A binder at this site faces a chemical compromise. The surface mixes nonpolar side chains with charged ones and exposed backbone, so covering the greasy parts risks taking water away from polar groups that then need a new partner.

The target is a bacterial CGGC domain-containing protein: MVKVGIIRCQQTEDTCPGTSCFVARDHGAAHFQPLGETSVVGFVSCGGCSGRRAVQRAQLLARKGAEVIMLSTCMVRGSYGGTMTCPYIGPMREAIERVTGLPIVNGTH

The starting binder is a nanobody: EVQLLESGGGLVQAGDSLRLSCAASGRTSSIKLMGWFRQAPGKEREFVAAIYMRLPTEYYADSVKGRFTISRDNAKNTVYLQMNSLKPEDTAIYYCAASLSLNIRRLKNPNLVDYWGQGTQVTVSS

In silico complex, binder last:
Amino acid sequence: MVKVGIIRCQQTEDTCPGTSCFVARDHGAAHFQPLGETSVVGFVSCGGCSGRRAVQRAQLLARKGAEVIMLSTCMVRGSYGGTMTCPYIGPMREAIERVTGLPIVNGTH
Amino acid sequence: EVQLLESGGGLVQAGDSLRLSCAASGRTSSIKLMGWFRQAPGKEREFVAAIYMRLPTEYYADSVKGRFTISRDNAKNTVYLQMNSLKPEDTAIYYCAASLSLNIRRLKNPNLVDYWGQGTQVTVSS
């Protein structure tokens, strides 16, 4: 069973409670499929633009046992037709991988 | 127990290509990462490339980026290292490495690697 930490976009919290991420996880679908059976150890927001807090939160997820960091689909592609794609996602991914050593999965659903 | 068996080494001229293979046997379902190290005479063993067995992510040392490509065939439990545009500086014994962890640091640090192959010699003459 692969332990997963999920980071979602803070800017979409009022319109997206993460339901599709958990539906995909429950069915082993979409970006969860290659991971096999998973256990979610945490589901947190990025903590705000530029992504500095997201890196800190990824480190916390790793300390809590996450073996993979998944960036939610709303971060990767945006939530309303892709118009709110996170502009900091590239540097954020690099920093998370550097400080945790964990693989990054680019999307959830 | 996991056993790793490298093949494909040899003597080539600068500019040539070689493809290394590493076949894993035994309890291969537990392997999360596989990759390659190399050790030139008088130097320490250095990381070359790695690939996740079930994720698309690959890693390369800066010295080989653009020239070397790692790939996998999960049906055969085998990883490959395609080495193009070989230079005399690439001369080394190439070792296959495997990790039971998803953390890339446990593959990139030779002291934390779970399994090693026996090595295959690659010699590039000028």
């Amino acid at each position: 069973m692969v332990k997963v930490g999920i980071i979602r976009c803070q800017q979409t919290e009022d319109t997206c409670p993460g339901t599709s991420c958990f539906v995909a996880r429950d069915h082993g679908a979409a970006h969860f499929q290659p991971l096999g059976e998973t256990s979610v150890v945490g589901f947190v927001s990025c903590g705000g633009c530029s992504g500095r807090r997201a890196v800190q939160r990824a480190q916390l997820l790793a300390r809590k046992g996450a073996e993979v960091i998944m960036l939610s689909t709303c971060m990767v592609r945006g939530s309303y037709g892709g118009t709110m794609t996170c502009p900091y996602i590239g540097p954020m991914r690099e920093a998370i991988e550097r400080v945790t050593g964990l693989p990054i999965v680019n999307g959830t659903h | 127990e996991v056993q790793l068996l490298e093949s494909g080494g040899g003597l080539v001229q600068a500019g040539d290509s070689l493809r290394l293979s590493c076949a894993a046997s035994g309890r291969t379902s537990s392997i999360k990462l596989m990759g390659w190290f190399r050790q030139a005479p008088g130097k320490e063993r250095e990381f070359v490339a790695a690939i996740y067995m079930r994720l698309p992510t690959e890693y390369y040392a800066d010295s080989v980026k653009g020239r070397f490509t790692i790939s996998r065939d999960n049906a055969k439990n085998t990883v490959y290292l395609q080495m193009n545009s070989l230079k005399p500086e690439d001369t080394a014994i190439y070792y296959c490495a495997a990790s039971l962890s998803l953390n890339i640091r446990r593959l990139k640090n030779p002291n934390l690697v779970d399994y090693w192959g026996q090595g295959t010699q690659v010699t590039v003459s000028s």

Numbering runs sequentially along each chain, without an antibody scheme. All structures and effects here come from comparing predictions, and none is measured. Changes are always to the binder and are made on the current lead, initially the starting design. Both chains begin with an L102 and an I104, so watch which is meant.

## Trial 1: Y52L+L102K

Binder Y52 in CDR2 rests on target P103, and binder L102 in CDR3 lies against target E67 and P103. Computed binding goes down sharply, with no reliable pose. Lysine might seem a partner for E67, but its charge may suit the neighboring proline poorly. Neither change is isolated here.

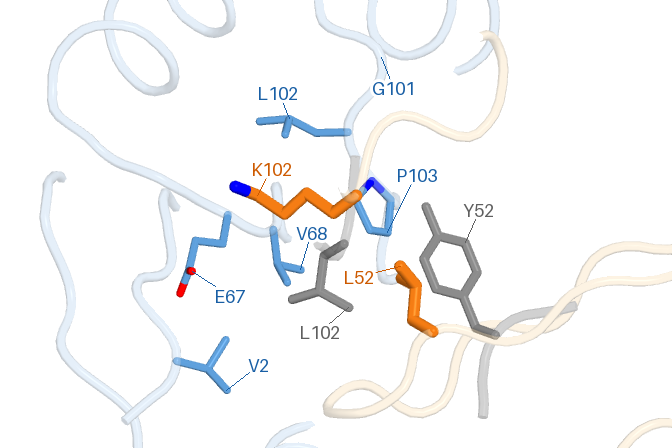
Y52L+L102K near target E67 and P103, with old side chains gray, new ones orange and target residues blue. These views use one predicted model apiece and draw its polar contacts as dashes; the text follows the consensus of the predictions, so the two can differ.

## Trial 2: T57I+Y59I+N103I

In CDR2, T57 grazes target I104 and Y59 hydrogen-bonds to target E97. In CDR3, N103 bonds to the target's T100 backbone. Computed binding goes far down, and the binder cannot be placed confidently. Isoleucine's side chain can make neither hydrogen bond, which may contribute.

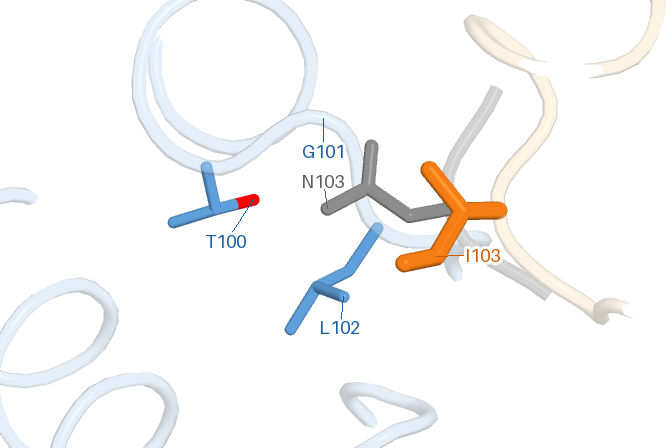
N103I beside target T100, G101 and L102.

## Trial 3: R54E+I104L

R54 in CDR2 hydrogen-bonds to the target's P34 backbone. Binder I104 in CDR3 sits on target G101, and their backbones hydrogen-bond. The pair sends computed binding steeply down, leaving no dependable complex. Glutamate cannot donate arginine's bond, and leucine branches differently from isoleucine; either could matter.

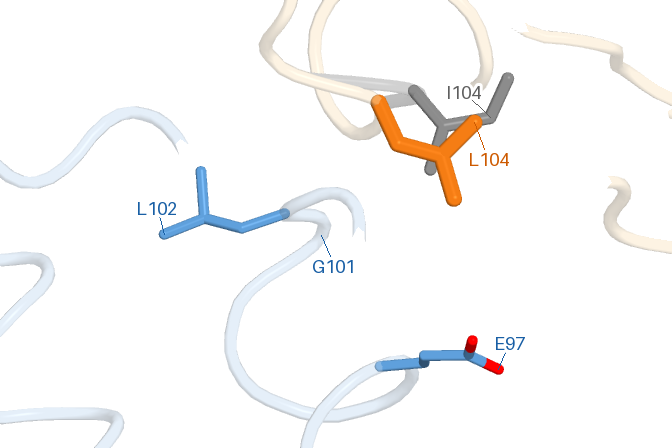
I104L with target E97, G101 and L102.

## Trial 4: Y59F+N103S+R105L

Y59 bonds to target E97, N103 to the target's T100 backbone, and CDR3's R105 to the backbone of target R98 and V99. Computed binding goes down heavily, and no clear pose emerges. Removing or shortening so many polar groups together plausibly leaves the binder poorly anchored.

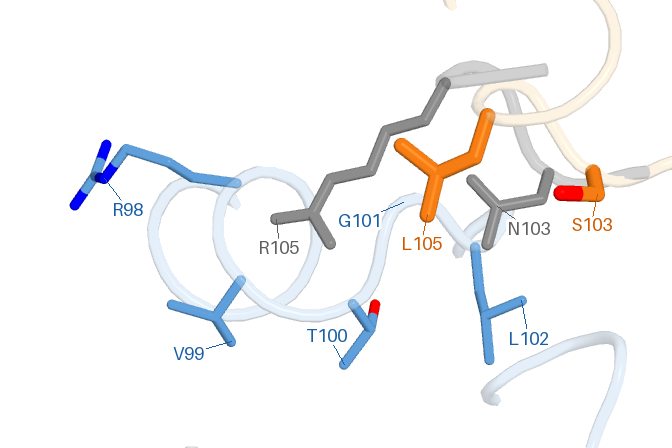
N103S+R105L along the target stretch from R98 to L102.

## Trial 5: Y52H+Y59L+L102F

Binder Y52 and L102 share target P103, while Y59 engages target E97. Down goes computed binding, by a wide margin and without a trustworthy pose. The loss belongs to the combination and is no verdict on any single residue.

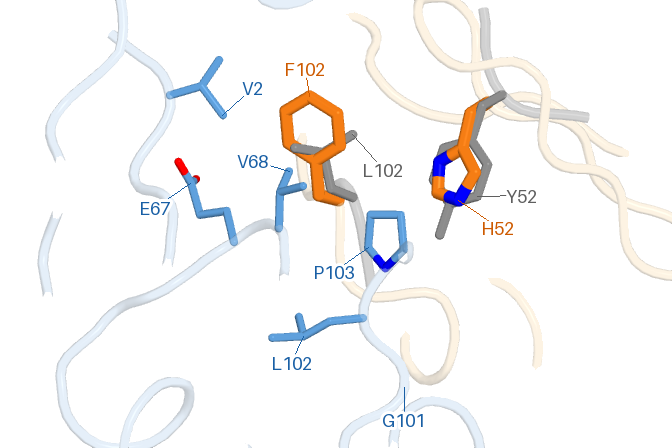
Y52H+L102F around target V2, E67, V68 and P103.

## Trial 6: R54E+Y59M+I104F

The original residues hydrogen-bond to target P34, E97 and G101, respectively. Computed binding goes down severely, and the binder's position is uncertain. Losing side-chain donors while adding bulk near G101 may be too much at once.

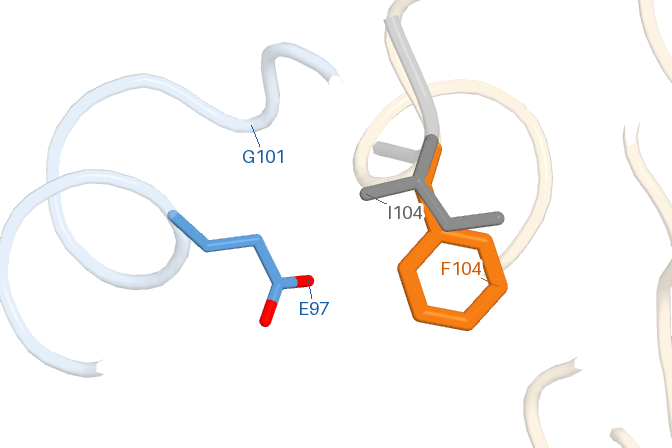
I104F overlaid on the current lead's pose, near target E97 and G101.

## Trial 7: L55P+I104S

L55 in CDR2 nestles against target L35 and P103, and binder I104 covers target G101. The result is a large move down in computed binding, with no convincing pose. Both changes shed nonpolar surface, and proline may also distort the loop.

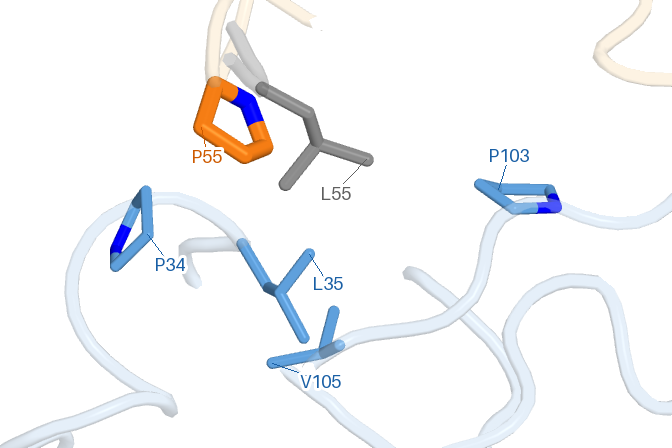
L55P overlaid on the current lead's pose, near target P34, L35, P103 and V105.

## Trial 8: R54Y

This changes only the arginine that bonds to the target's P34 backbone. Computed binding goes down. Tyrosine merely brushes P34, so it apparently gives up a hydrogen bond without gaining packing in return.

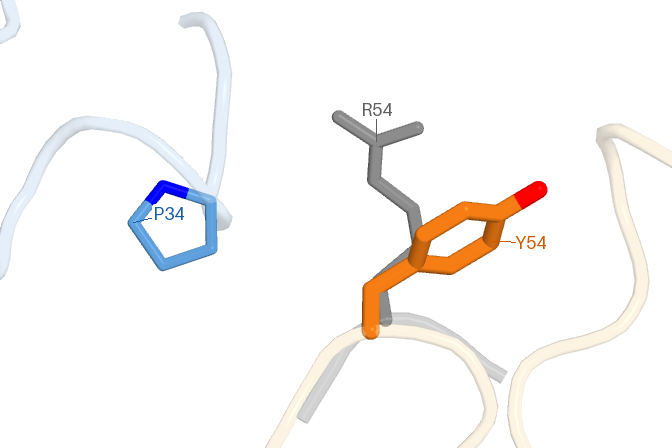
R54Y next to target P34.

## Trial 9: L102Y

Binder L102 lies against target E67 and P103. With tyrosine there, computed binding goes up, and this variant becomes the current lead. The ring keeps those contacts and also reaches target V2 and V68 in the strands. It probably covers a nonpolar patch that leucine is too small to span.

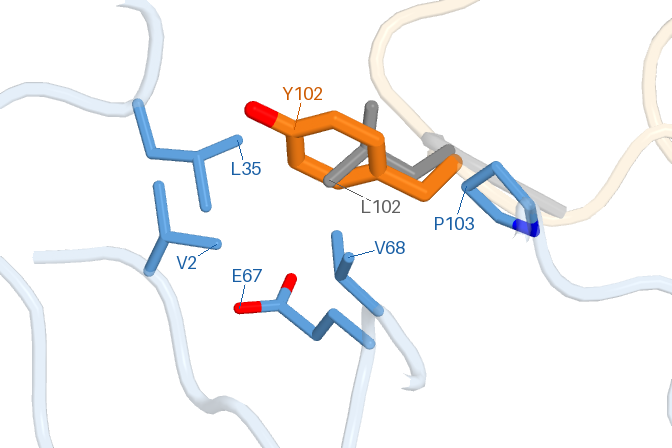
L102Y among target V2, L35, E67, V68 and P103.

## Trial 10: I104F

Binder I104 both packs against target G101 and bonds to its backbone. Computed binding goes down. Phenylalanine preserves the backbone bond but loses the packing, and binder L55 comes away from target L35. The rigid ring may fit poorly enough to shift the neighboring loop.

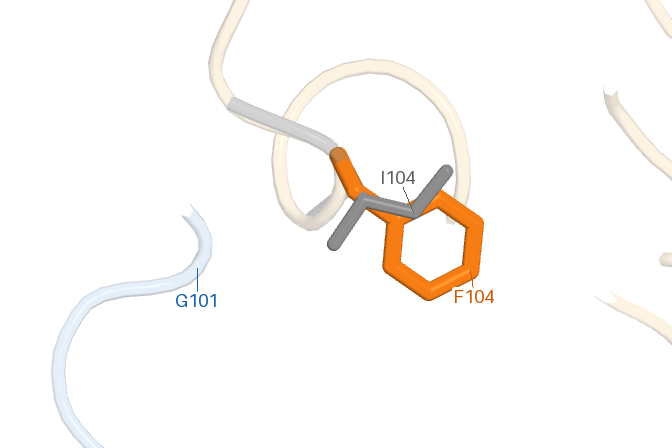
I104F beside target G101.

## Trial 11: T57V

Binder T57 makes only glancing contact with target I104. Computed binding holds about level, and the current lead stays. Valine, similar in shape, makes the same faint contact, suggesting that threonine's hydroxyl contributes little.

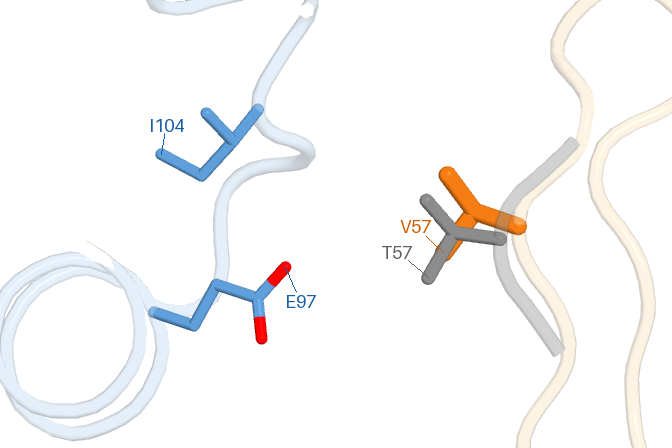
T57V near target E97 and I104.

## Trial 12: R54L+Y102F+D114N

In the current lead, R54 only skims target P34, Y102 covers target V2, E67, V68 and P103, and D114 in CDR3 has no lasting target contact. Computed binding goes up, and all three changes are carried forward.

F102 keeps tyrosine's contacts, so the hydroxyl appears dispensable. L54 still just skims P34, and N114 stays off the target. Replacing R54 may cost less now that its hydrogen bond is already gone, but the contacts do not explain the gain.

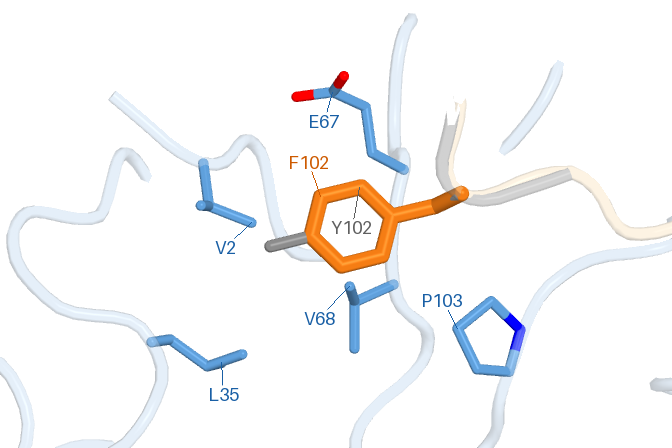
Y102F among target V2, L35, E67, V68 and P103.

## Trial 13: M53R+R105Y

M53 in CDR2 makes no consistent target contact, while R105 bonds to the backbone of target R98 and V99. Together the changes take computed binding up, giving a new current lead.

Y105 keeps a bond to the R98 backbone, loses the one to V99, and packs against target R98 and G101. A ring tipped with a hydroxyl can cover surface while satisfying a backbone group, a plausible source of the gain. R53 makes no lasting contact, though an indirect contribution remains possible.

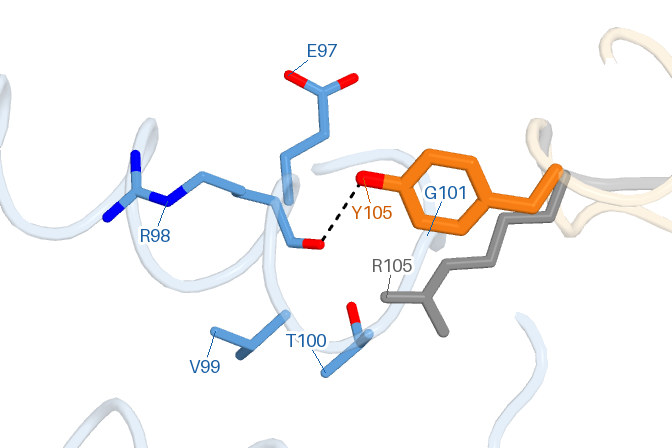
R105Y along the target stretch from E97 to G101.

## Trial 14: Y52W+L54V+T57H

Y52 rests on target P103, L54 lightly touches target V2, P34 and L35, and T57 grazes target I104. Computed binding goes down. W52 still meets P103, V54 brushes only P34, and H57 grazes target E97 instead. The larger ring finds no new partner, but these small shifts do not identify the cause.

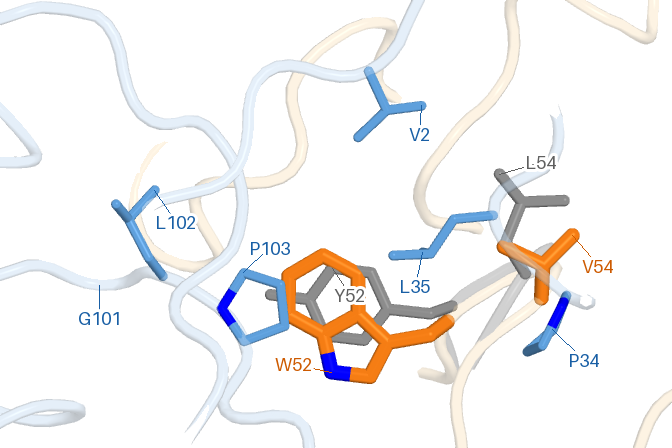
Y52W+L54V near target V2, P34, L35 and P103.

## Trial 15: Y52G+Y59T

Y52 leans on target P103, whereas Y59 by now has no stable target contact. Computed binding goes a long way down. Neither new residue engages the target steadily, although binder N103 gains contact with target L102. Glycine leaves P103 without one of its partners and may loosen CDR2, a likely explanation, though Y59T could contribute.

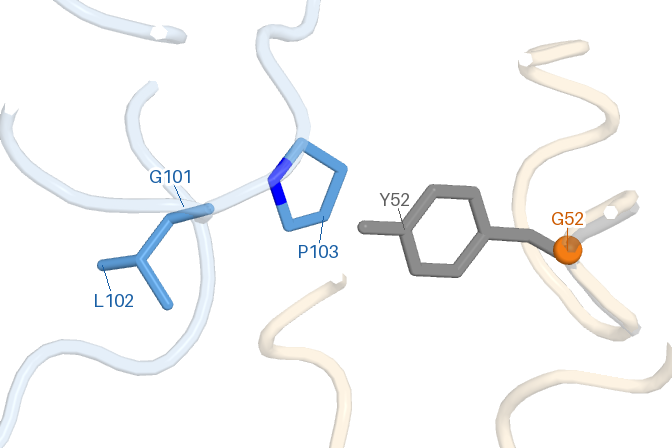
Y52G beside target G101, L102 and P103.

## Trial 16: Y52R+T57W+Y105A

Y52 contacts target P103, T57 hardly reaches target I104, and Y105 lies on target R98 and G101. Computed binding goes down drastically, and no pose is credible. Alanine removes both ring and hydroxyl, while the other changes introduce charge and bulk. Any of these could be responsible.

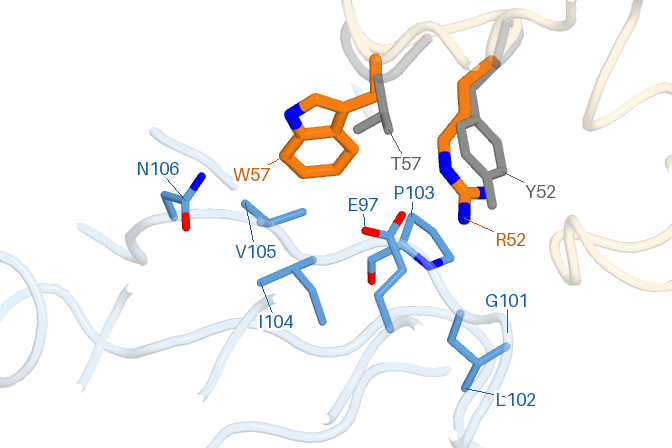
Y52R+T57W overlaid on the current lead's pose, near target E97, P103 and I104.

## Trial 17: Y52L

The tyrosine resting on target P103 is now changed alone. Computed binding is essentially unchanged, so the current lead keeps Y52. Leucine also packs against P103, and binder N103 picks up target L102. Nonpolar contact seems to matter more here than aromaticity. This casts suspicion on L102K in trial 1, although the background differs.

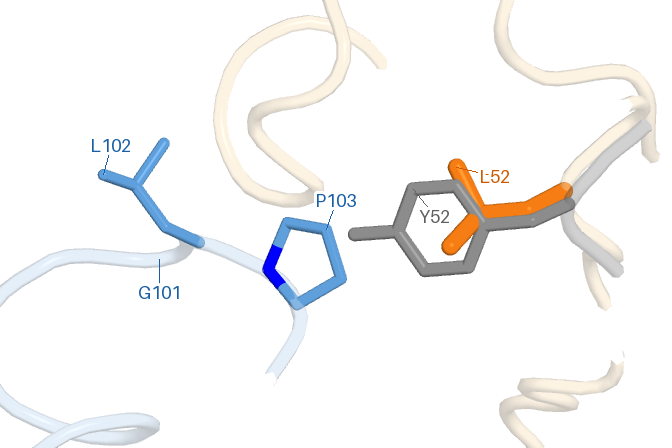
Y52L beside target G101, L102 and P103.

## What the target asks of a binder

The best design overall comes from trial 13 and carries M53R+R54L+L102F+R105Y+D114N. Its computed binding is far above that of the start, and its predicted interface is moderately confident.

Its sequence is: EVQLLESGGGLVQAGDSLRLSCAASGRTSSIKLMGWFRQAPGKEREFVAAIYRLLPTEYYADSVKGRFTISRDNAKNTVYLQMNSLKPEDTAIYYCAASLSFNIYRLKNPNLVNYWGQGTQVTVSS

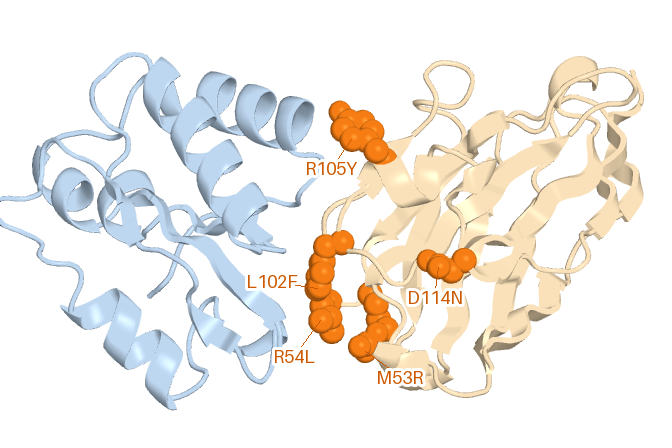
The final complex, with the target pale blue, the binder pale orange and side chains that differ from the start as orange spheres.

The predictions favor nonpolar coverage around target P103. Binder position 102 does best with an aromatic ring, phenylalanine or tyrosine, reaching target V2, E67, V68 and P103. Position 52 accepts tyrosine or leucine, and L55 covers target L35, P103 and V105.

Beside this patch, the favored design pairs with exposed target backbone: binder N103 with T100, binder I104 with G101, and binder Y105 with R98. This suggests keeping a polar amide at 103, isoleucine at 104, and a side chain that both packs and hydrogen-bonds at 105, though changes at 103 and 105 are never tested alone.

The predictions disfavor phenylalanine at binder 104 and, in the starting design, tyrosine at 54. On the weaker evidence of combined changes, they also argue against glycine at 52, charged residues next to target P103, and removing several hydrogen-bonding side chains at once.